# Designing an antibody Fv against a glutathione S-transferase

The starting design is an antibody Fv that rests a largely hydrophobic surface against the helices and loops of an NPAAA-clade glutathione S-transferase. All structures and binding outcomes here come from computer prediction, and none has been measured.

Target: MEFFLYDGERQERAIKESLETLRVIENQSGLSEKMFISGNTIGLADIALGWVAHILPVMEEIVGVKFITIDAFPNLHSWMKNFLEIPAVKDNLPPHELLVEYYREKRKVFLAMAFHHHHHH

Starting design: VH: EVQLVQSGAEVKKPGESLKISCQAFGYEYFDYLTEWIRQMPGQGLEWIGLILVFYGLSNYNENFKGQATLSADKSSSTAYLQWSSLKASDTAMYFCARTEFFFFFEDHFDYWGQGTMVTVSS VL: DVVMTQTPLSLPVTPGEPASISCTSGQSVKDVFLFSYVHWYLQKPGQSPKLLIYKVSNRASGVPDRFSGSGSGTDFTLKISRVEAEDVGVYFCSQTSLFSPTFGQGTKLEIK

Here is the predicted structure of the unmutated complex.
Amino acid sequence: MEFFLYDGERQERAIKESLETLRVIENQSGLSEKMFISGNTIGLADIALGWVAHILPVMEEIVGVKFITIDAFPNLHSWMKNFLEIPAVKDNLPPHELLVEYYREKRKVFLAMAFHHHHHH
Amino acid sequence: EVQLVQSGAEVKKPGESLKISCQAFGYEYFDYLTEWIRQMPGQGLEWIGLILVFYGLSNYNENFKGQATLSADKSSSTAYLQWSSLKASDTAMYFCARTEFFFFFEDHFDYWGQGTMVTVSS
Amino acid sequence: DVVMTQTPLSLPVTPGEPASISCTSGQSVKDVFLFSYVHWYLQKPGQSPKLLIYKVSNRASGVPDRFSGSGSGTDFTLKISRVEAEDVGVYFCSQTSLFSPTFGQGTKLEIK
Repeated sequence: MEFFLYDGERQERAIKESLETLRVIENQSGLSEKMFISGNTIGLADIALGWVAHILPVMEEIVGVKFITIDAFPNLHSWMKNFLEIPAVKDNLPPHELLVEYYREKRKVFLAMAFHHHHHH
Repeated sequence: EVQLVQSGAEVKKPGESLKISCQAFGYEYFDYLTEWIRQMPGQGLEWIGLILVFYGLSNYNENFKGQATLSADKSSSTAYLQWSSLKASDTAMYFCARTEFFFFFEDHFDYWGQGTMVTVSS
Repeated sequence: DVVMTQTPLSLPVTPGEPASISCTSGQSVKDVFLFSYVHWYLQKPGQSPKLLIYKVSNRASGVPDRFSGSGSGTDFTLKISRVEAEDVGVYFCSQTSLFSPTFGQGTKLEIK
């Protein structure tokens, strides 16, 4: 989230931390052998990380960065596809264009507030 | 300001059902998980489960599967905990709380509702 | 599930003195789950719990710097450098993981 809500050095640190976490999931979650982190059906881990499947690509588009590529994160990329194909997820996801508009406005407001606080202190 | 407002205290008899509410204010409801925790009198905290309204997904503590049911109404930003066939041992303070959905593994309860006291007695 | 054990369960402290609360997990939170974290909550009398420390050592918004958290593996500590009257209440540690969250039994901090 911080990579999305900040810029400059704070954003760069957040990108590095996000990549480190994603690498742990890629290598240590067992996804090379499982459809989901929790096994053959979704569990708490998959729900907690569900935003990676859809919201993270929206944030990447807005900021102009790319974390998840099939070359660097093949297991996560496969998991993202499996998660998005869950009927409850597929039927309830908002349209991509609405998500991009929503998160673009959210980022704009947050950056304006951060600039204001910086200049007052 | 971020606030979760729960429905009022309830007095129940064994075998009755429960439905309590948790209404969210001051944040975008679909950016967060709503989670439920109970505290029996003079005891610690026990996690019941969570609901992710955005995807229509819920998950439960194995001890409460078949008894607790979580639901939500997106339009009113309100989550519900239903409990079937109450027992005297279900007497507790019931809390809702939120957890940020998309900070990597920052799964902590940053804001809590005020609690709903549920008393189950003969 | 991961059992969290707090010591002491009762902690009387003289105002101005330091206090320390320990939380021990039955399994290493790093070894059991890829993504486990330890947090601390304060429940003041008659109130709901409030977040104090998240991810072992990060202070929540508005939490004074006299509160600090540390630890790794199975052993975690909350320290208060100088206890004030407003610090009374029950302190809970918790682990949150990709499995069910669990909480310590609580430590009642009180002024003696």

Numbering runs sequentially along each chain. H: and L: mark the antibody's heavy and light chains, and unprefixed residues belong to the target.

The heavy chain supplies most of the interface. In CDR-H1, H:D31 hydrogen-bonds to Y102 and Y103 and forms a salt bridge with K106. CDR-H2 covers L44, I47, V89 and P94, while the phenylalanines of CDR-H3 gather around M1 and W51. The light chain reaches V24 and A45. This design is the first running best, and each new design is built on and compared with the running best.

1. What does H:L50F/L:F35I do? It is predicted to impair binding. H:L50 in CDR-H2 lay against L44 and I47, and L:F35 in CDR-L1 against V24, but the variant has no reliable pose. Both replacements stay hydrophobic, so shape may be the problem, though we cannot say at which site.

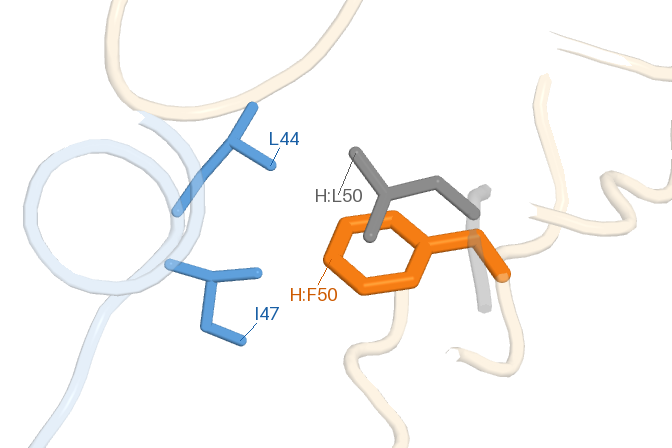
H:L50F beside L44 and I47, with the old side chain gray, the new one orange and target residues blue. Here and below, any dashes link polar atoms that lie close in one sampled model; only those that persist from model to model count as bonds in the text.

2. How does H:D31P/H:E100W fare? Predicted affinity is higher, and this becomes the running best. Proline gives up the aspartate's hydrogen bonds and salt bridge and only grazes I55, while position 100 in CDR-H3 has no steady contact before or after. The pose shifts: H:F102 gains A48, H:F103 leaves M1, and L:L98 loses its backbone hydrogen bond to A45. Shedding acidic side chains may suit this greasy surface, but the contacts do not explain the gain.

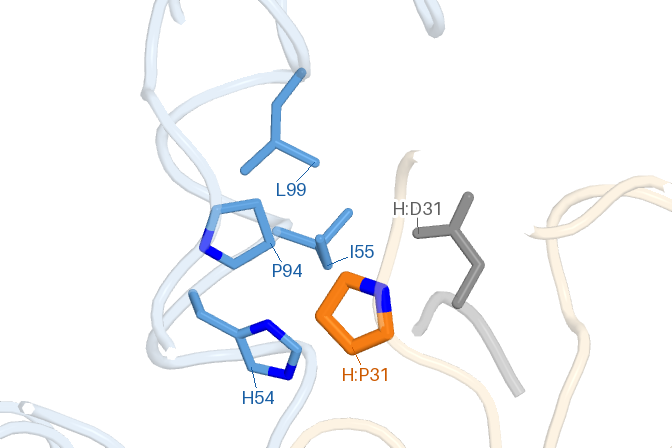
H:D31P with H54, I55, P94 and L99, the old binder laid onto the new pose.

3. What follows from H:Y55H/L:L98V? Predicted binding is much weaker. In the running best, H:Y55 of CDR-H2 hydrogen-bonds to the target's H54 and nestles against it, A88, V89 and N92, while L:L98 of CDR-L3 touches A45. Both new side chains are smaller and might leave gaps, but no dependable pose emerges to check this.

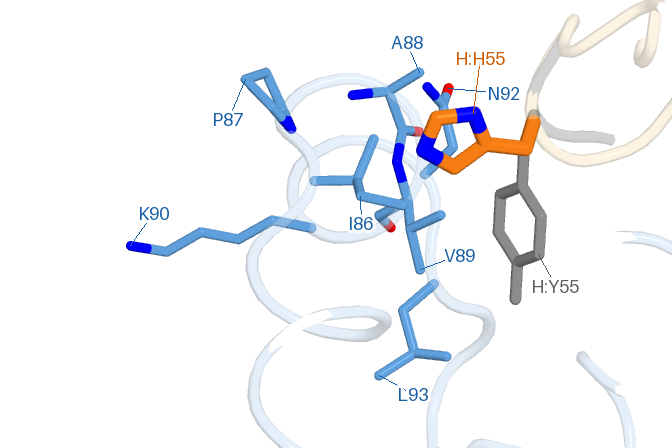
H:Y55H, laid onto the earlier pose, near A88, V89, N92 and L93.

4. And H:L50M alone? The modelled interface deteriorates sharply, leaving the placement uncertain. Methionine is about as large as leucine but unbranched and more flexible. Read alongside the first design, this suggests that L44 and I47 favor leucine's compact, branched shape.

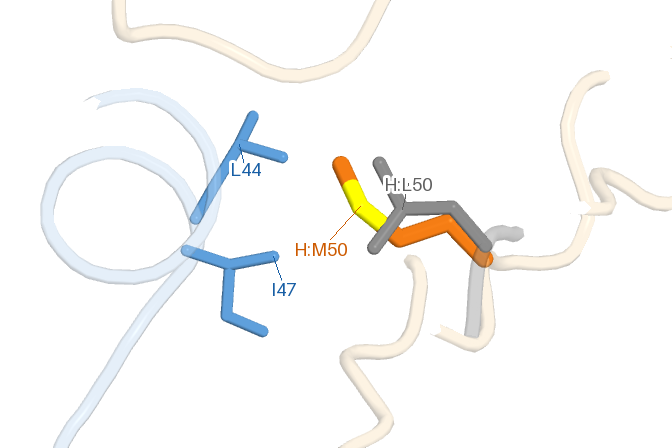
H:L50M beside L44 and I47.

5. What happens with H:F54G? The design is predicted to bind far more weakly and finds no settled pose. This CDR-H2 phenylalanine lay across N92 and P94. Glycine removes the ring and frees the backbone, so both packing and loop shape probably suffer.

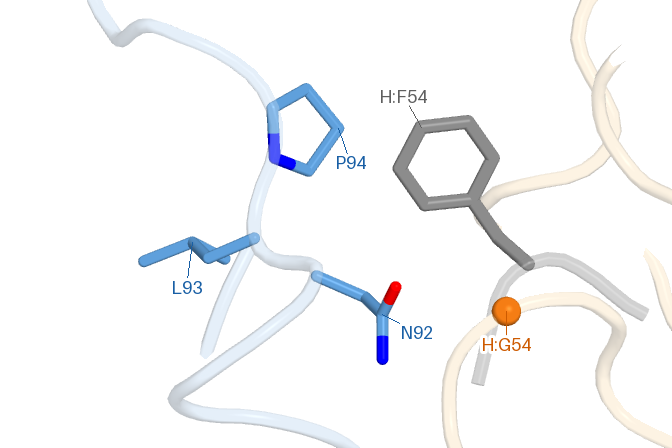
H:F54G, laid onto the earlier pose, with N92, L93 and P94.

6. Where does H:Y55F/L:F33W take us? Predicted affinity is much lower. Phenylalanine lacks the hydroxyl that bonded to H54, and tryptophan enlarges a CDR-L1 ring that rested on I37 in a target loop. Without a trustworthy pose, we cannot separate a lost bond from possible crowding.

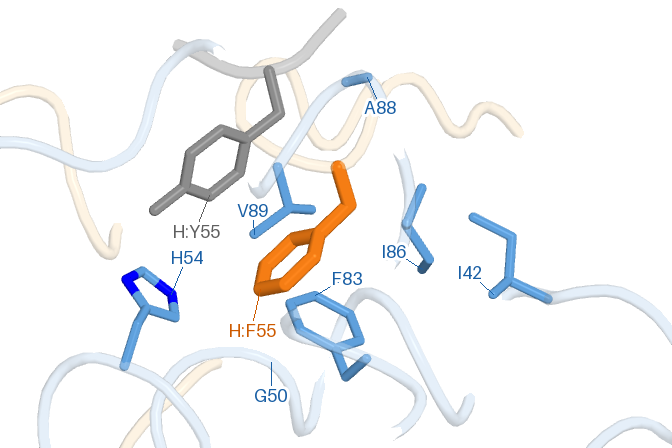
H:Y55F, laid onto the earlier pose, near H54, F83, A88 and V89.

7. What about H:Y55L by itself? It is predicted to impair binding severely, and no convincing pose remains. Leucine is hydrophobic but offers neither a hydroxyl nor a flat ring. The site formed by H54, A88, V89 and N92 seems to need more than a small greasy side chain.

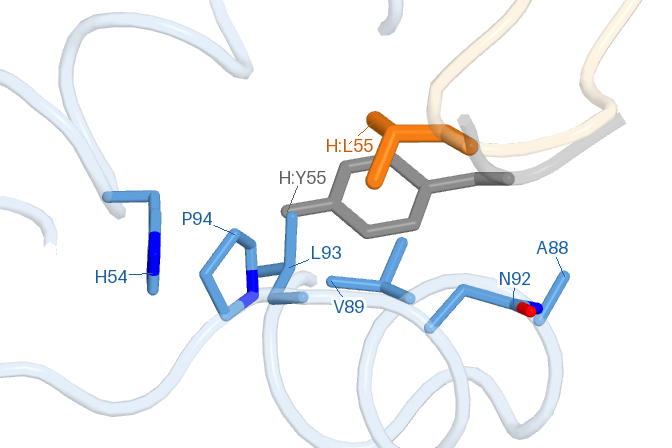
H:Y55L among H54, A88, V89 and N92.

8. What is the effect of H:N59A? The modelled interface improves, giving a new running best. Asparagine and alanine both touch L44 from CDR-H2, but alanine does so without holding a polar amide against a hydrocarbon side chain, which may be the advantage. The pose also shifts, seating H:P31 on I55 and drawing H:F102 away from A48.

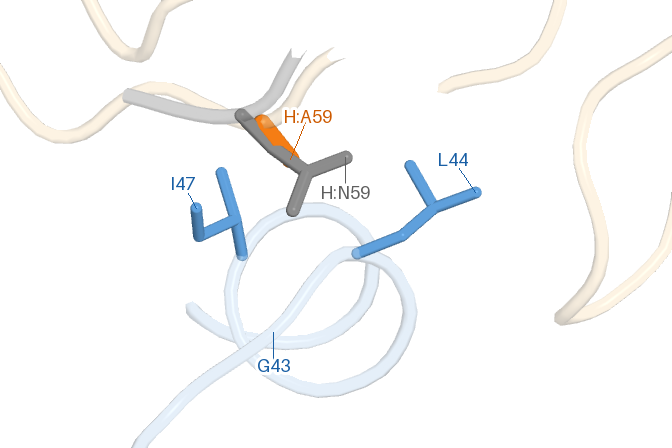
H:N59A with G43, L44 and I47.

9. Does H:F30V change anything? Predicted binding is about the same, and the running best stays. Valine keeps this CDR-H1 position on L99 and Y102 but loses P94. As the pose adjusts, H:P31 moves from I55 to P94, perhaps making up the difference.

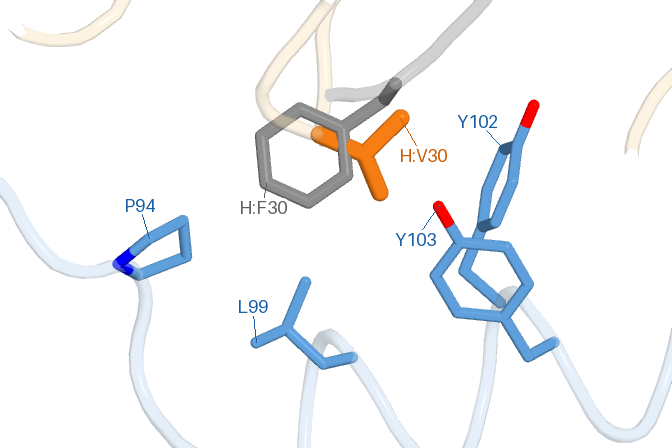
H:F30V with P94, L99, Y102 and Y103.

10. What comes of H:E28P/H:Y55F? Predicted binding is far weaker. In a shifted pose, proline loses the contact that the CDR-H1 glutamate made with K106. Phenylalanine still meets H54, V89, N92 and L93, but the hydrogen bond and the A88 contact are gone. Either replacement could be responsible.

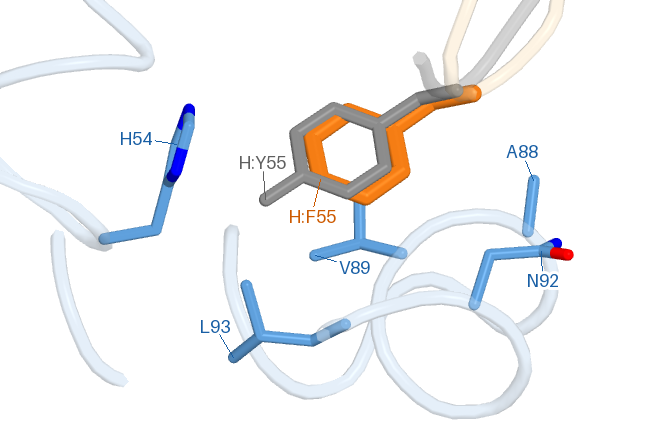
H:Y55F with H54, A88, V89, N92 and L93.

11. How about H:L52V/H:Y55F/H:S58D, all in CDR-H2? The modelled interface deteriorates badly, with no credible pose. H:L52 pressed on I47, which H:S58 only brushed. Valine shortens the reach, aspartate brings charge near that isoleucine, and the hydroxyl at H:55 is again absent. Their separate effects are unknown.

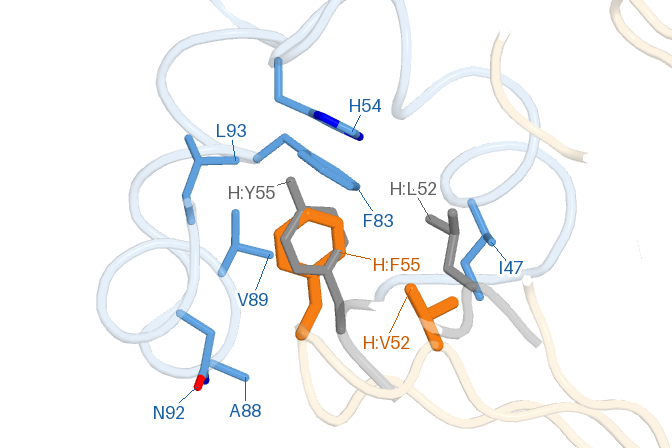
H:Y55F and H:L52V near I47, H54, A88 and V89.

12. What does H:F54G/L:V32L/L:L34G yield? Predicted affinity is far lower, and the pose is unresolved. In CDR-L1, L:V32 had no steady contact and L:L34 only skimmed V24. Removing the H:F54 ring from N92 and P94 was already very costly alone, and the light-chain replacements do not rescue it.

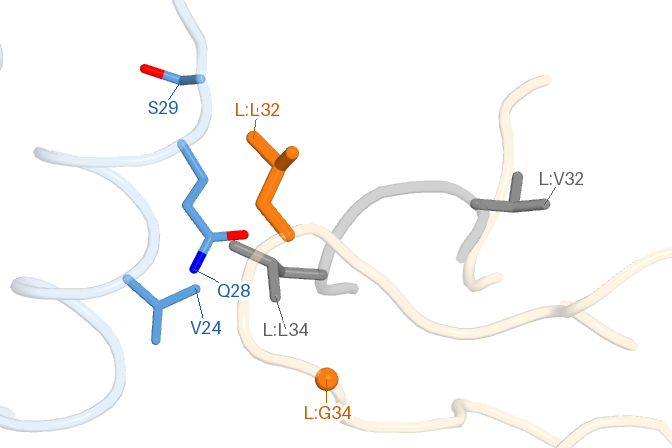
L:V32L and L:L34G, laid onto the earlier pose, with V24, Q28 and S29.

13. And H:F30L/H:P31G? This design is predicted to bind much more weakly, with no firm placement. H:F30 covered P94, L99 and Y102, and H:P31 sat on H54 and I55. Since valine was tolerated at H:30, suspicion falls on trading rigid proline for flexible glycine, though neither replacement is tested alone.

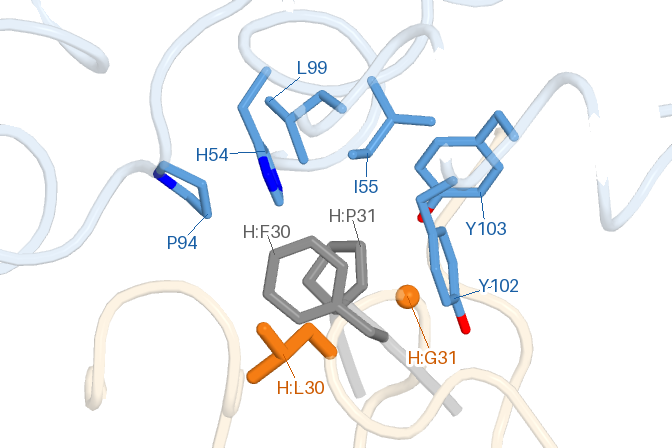
H:F30L and H:P31G, laid onto the earlier pose, near H54, I55, P94, L99 and Y102.

14. What does L:V32S bring? Predicted affinity is essentially unchanged, so it is not carried forward. Serine hydrogen-bonds to Q28, where valine had no lasting contact. Such a bond may do little more than replace one with water.

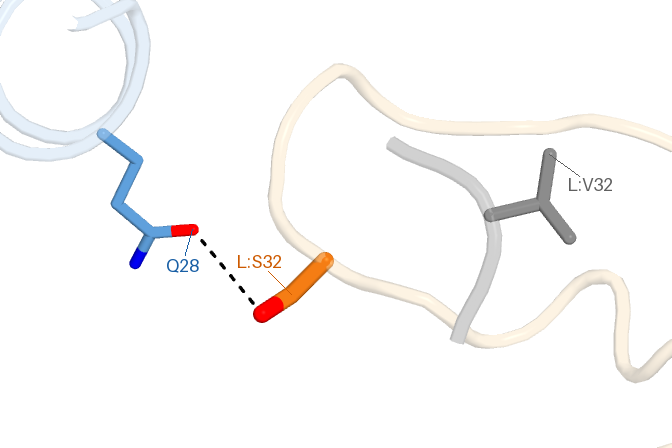
L:V32S with Q28, the old binder laid onto the new pose.

15. How does H:L57F/L:F35V turn out? It is predicted to impair binding greatly, and no clear pose is found. H:L57 in CDR-H2 fitted against I42 and I47, where a ring may be too bulky. L:F35 touched T21 and V24 only lightly, yet its replacement could also contribute.

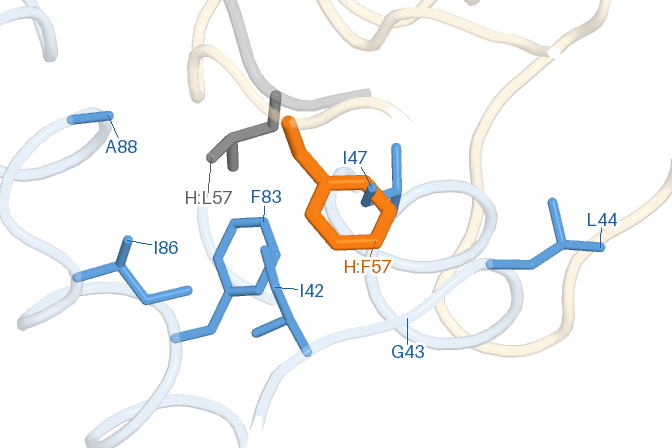
H:L57F, laid onto the earlier pose, near I42, L44, I47 and A88.

16. What happens with H:F30T? Predicted binding is much weaker, and the pose becomes uncertain. Threonine resembles the tolerated valine in shape but has a hydroxyl in place of a methyl. The patch of P94, L99 and Y102 therefore appears to care more about polarity than size.

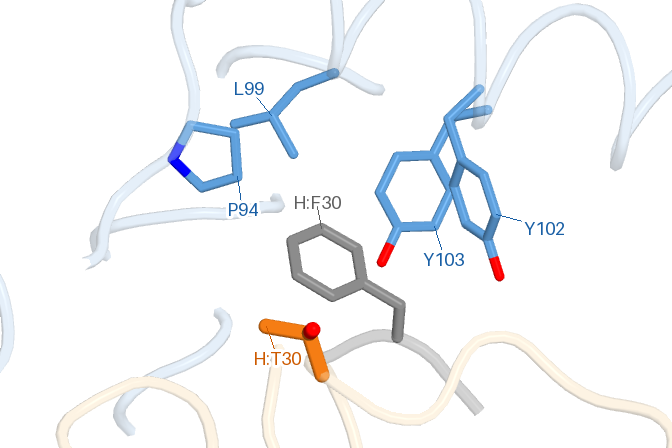
H:F30T, laid onto the earlier pose, with P94, L99, Y102 and Y103.

17. What results from H:Y55F/H:D107F/L:V38L? The design is predicted to bind more tightly and becomes the running best. H:F55 loses the hydrogen bond but keeps all the tyrosine's packing partners. H:F107 in CDR-H3 reaches A48, where aspartate had no steady contact, while L:38 in CDR-L1 makes none before or after. The pose shifts, bringing L:F99 onto L44, A45 and A48 as L:L98 leaves A45. Wider hydrophobic coverage may explain the gain, although no single replacement can be credited. The hydroxyl at H:55 is dispensable in this combination.

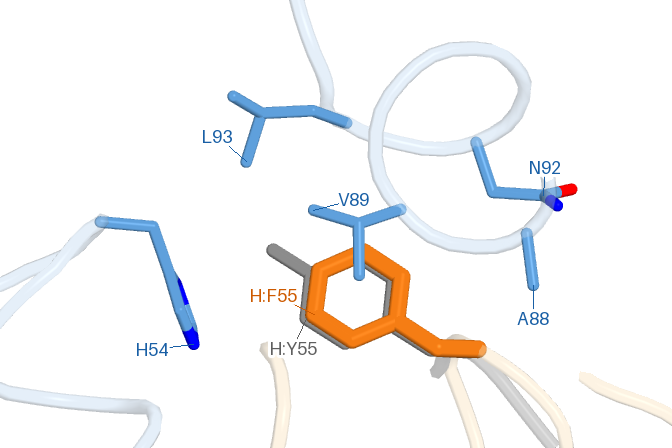
H:Y55F with H54, A88, V89, N92 and L93.

The best design overall is this last one, carrying H:D31P/H:Y55F/H:N59A/H:E100W/H:D107F/L:V38L. Its predicted binding is far stronger than that of the start, and its interface is modelled with confidence.

Final design: VH: EVQLVQSGAEVKKPGESLKISCQAFGYEYFPYLTEWIRQMPGQGLEWIGLILVFFGLSAYNENFKGQATLSADKSSSTAYLQWSSLKASDTAMYFCARTWFFFFFEFHFDYWGQGTMVTVSS VL: DVVMTQTPLSLPVTPGEPASISCTSGQSVKDVFLFSYLHWYLQKPGQSPKLLIYKVSNRASGVPDRFSGSGSGTDFTLKISRVEAEDVGVYFCSQTSLFSPTFGQGTKLEIK

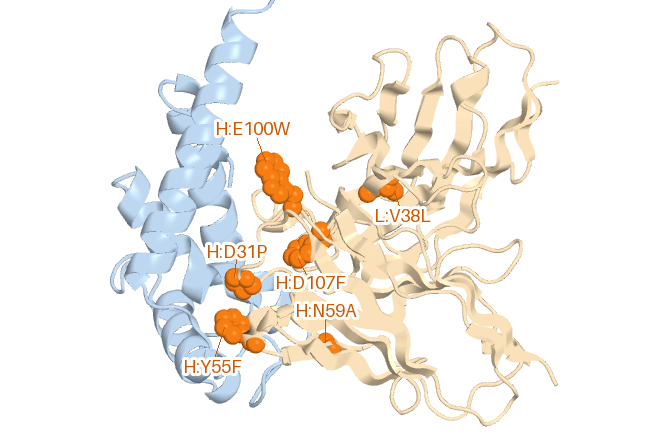
The final complex, with the target pale blue, the binder pale orange and the side chains that differ from the start as orange spheres.

What, then, does this target want? The predictions favor broad, well-fitted hydrophobic coverage. The helical patch of L44, I47 and A48 suits leucines at H:50, H:52 and H:57, a small nonpolar residue at H:59, and rings at H:107 and L:99. The region from A88 to P94 favors phenylalanine at H:54 and phenylalanine or tyrosine at H:55, depending on the accompanying replacements. In CDR-H1, the predictions favor a nonpolar H:30 and proline at H:31, with H:E28 pairing with K106 in the final model. There, the CDR-H3 aromatics, now including H:W100, also cover L5, W51, M59 and F110, while CDR-L1 lies along T21 and I25.

The predictions argue against glycine at H:54, leucine at H:55, methionine at H:50 and threonine at H:30. Larger rings in place of the CDR-H2 leucines also look risky, though they were tried only in combination. An added hydrogen bond to Q28 brings no predicted benefit, so shape and nonpolar fit are the better guides here.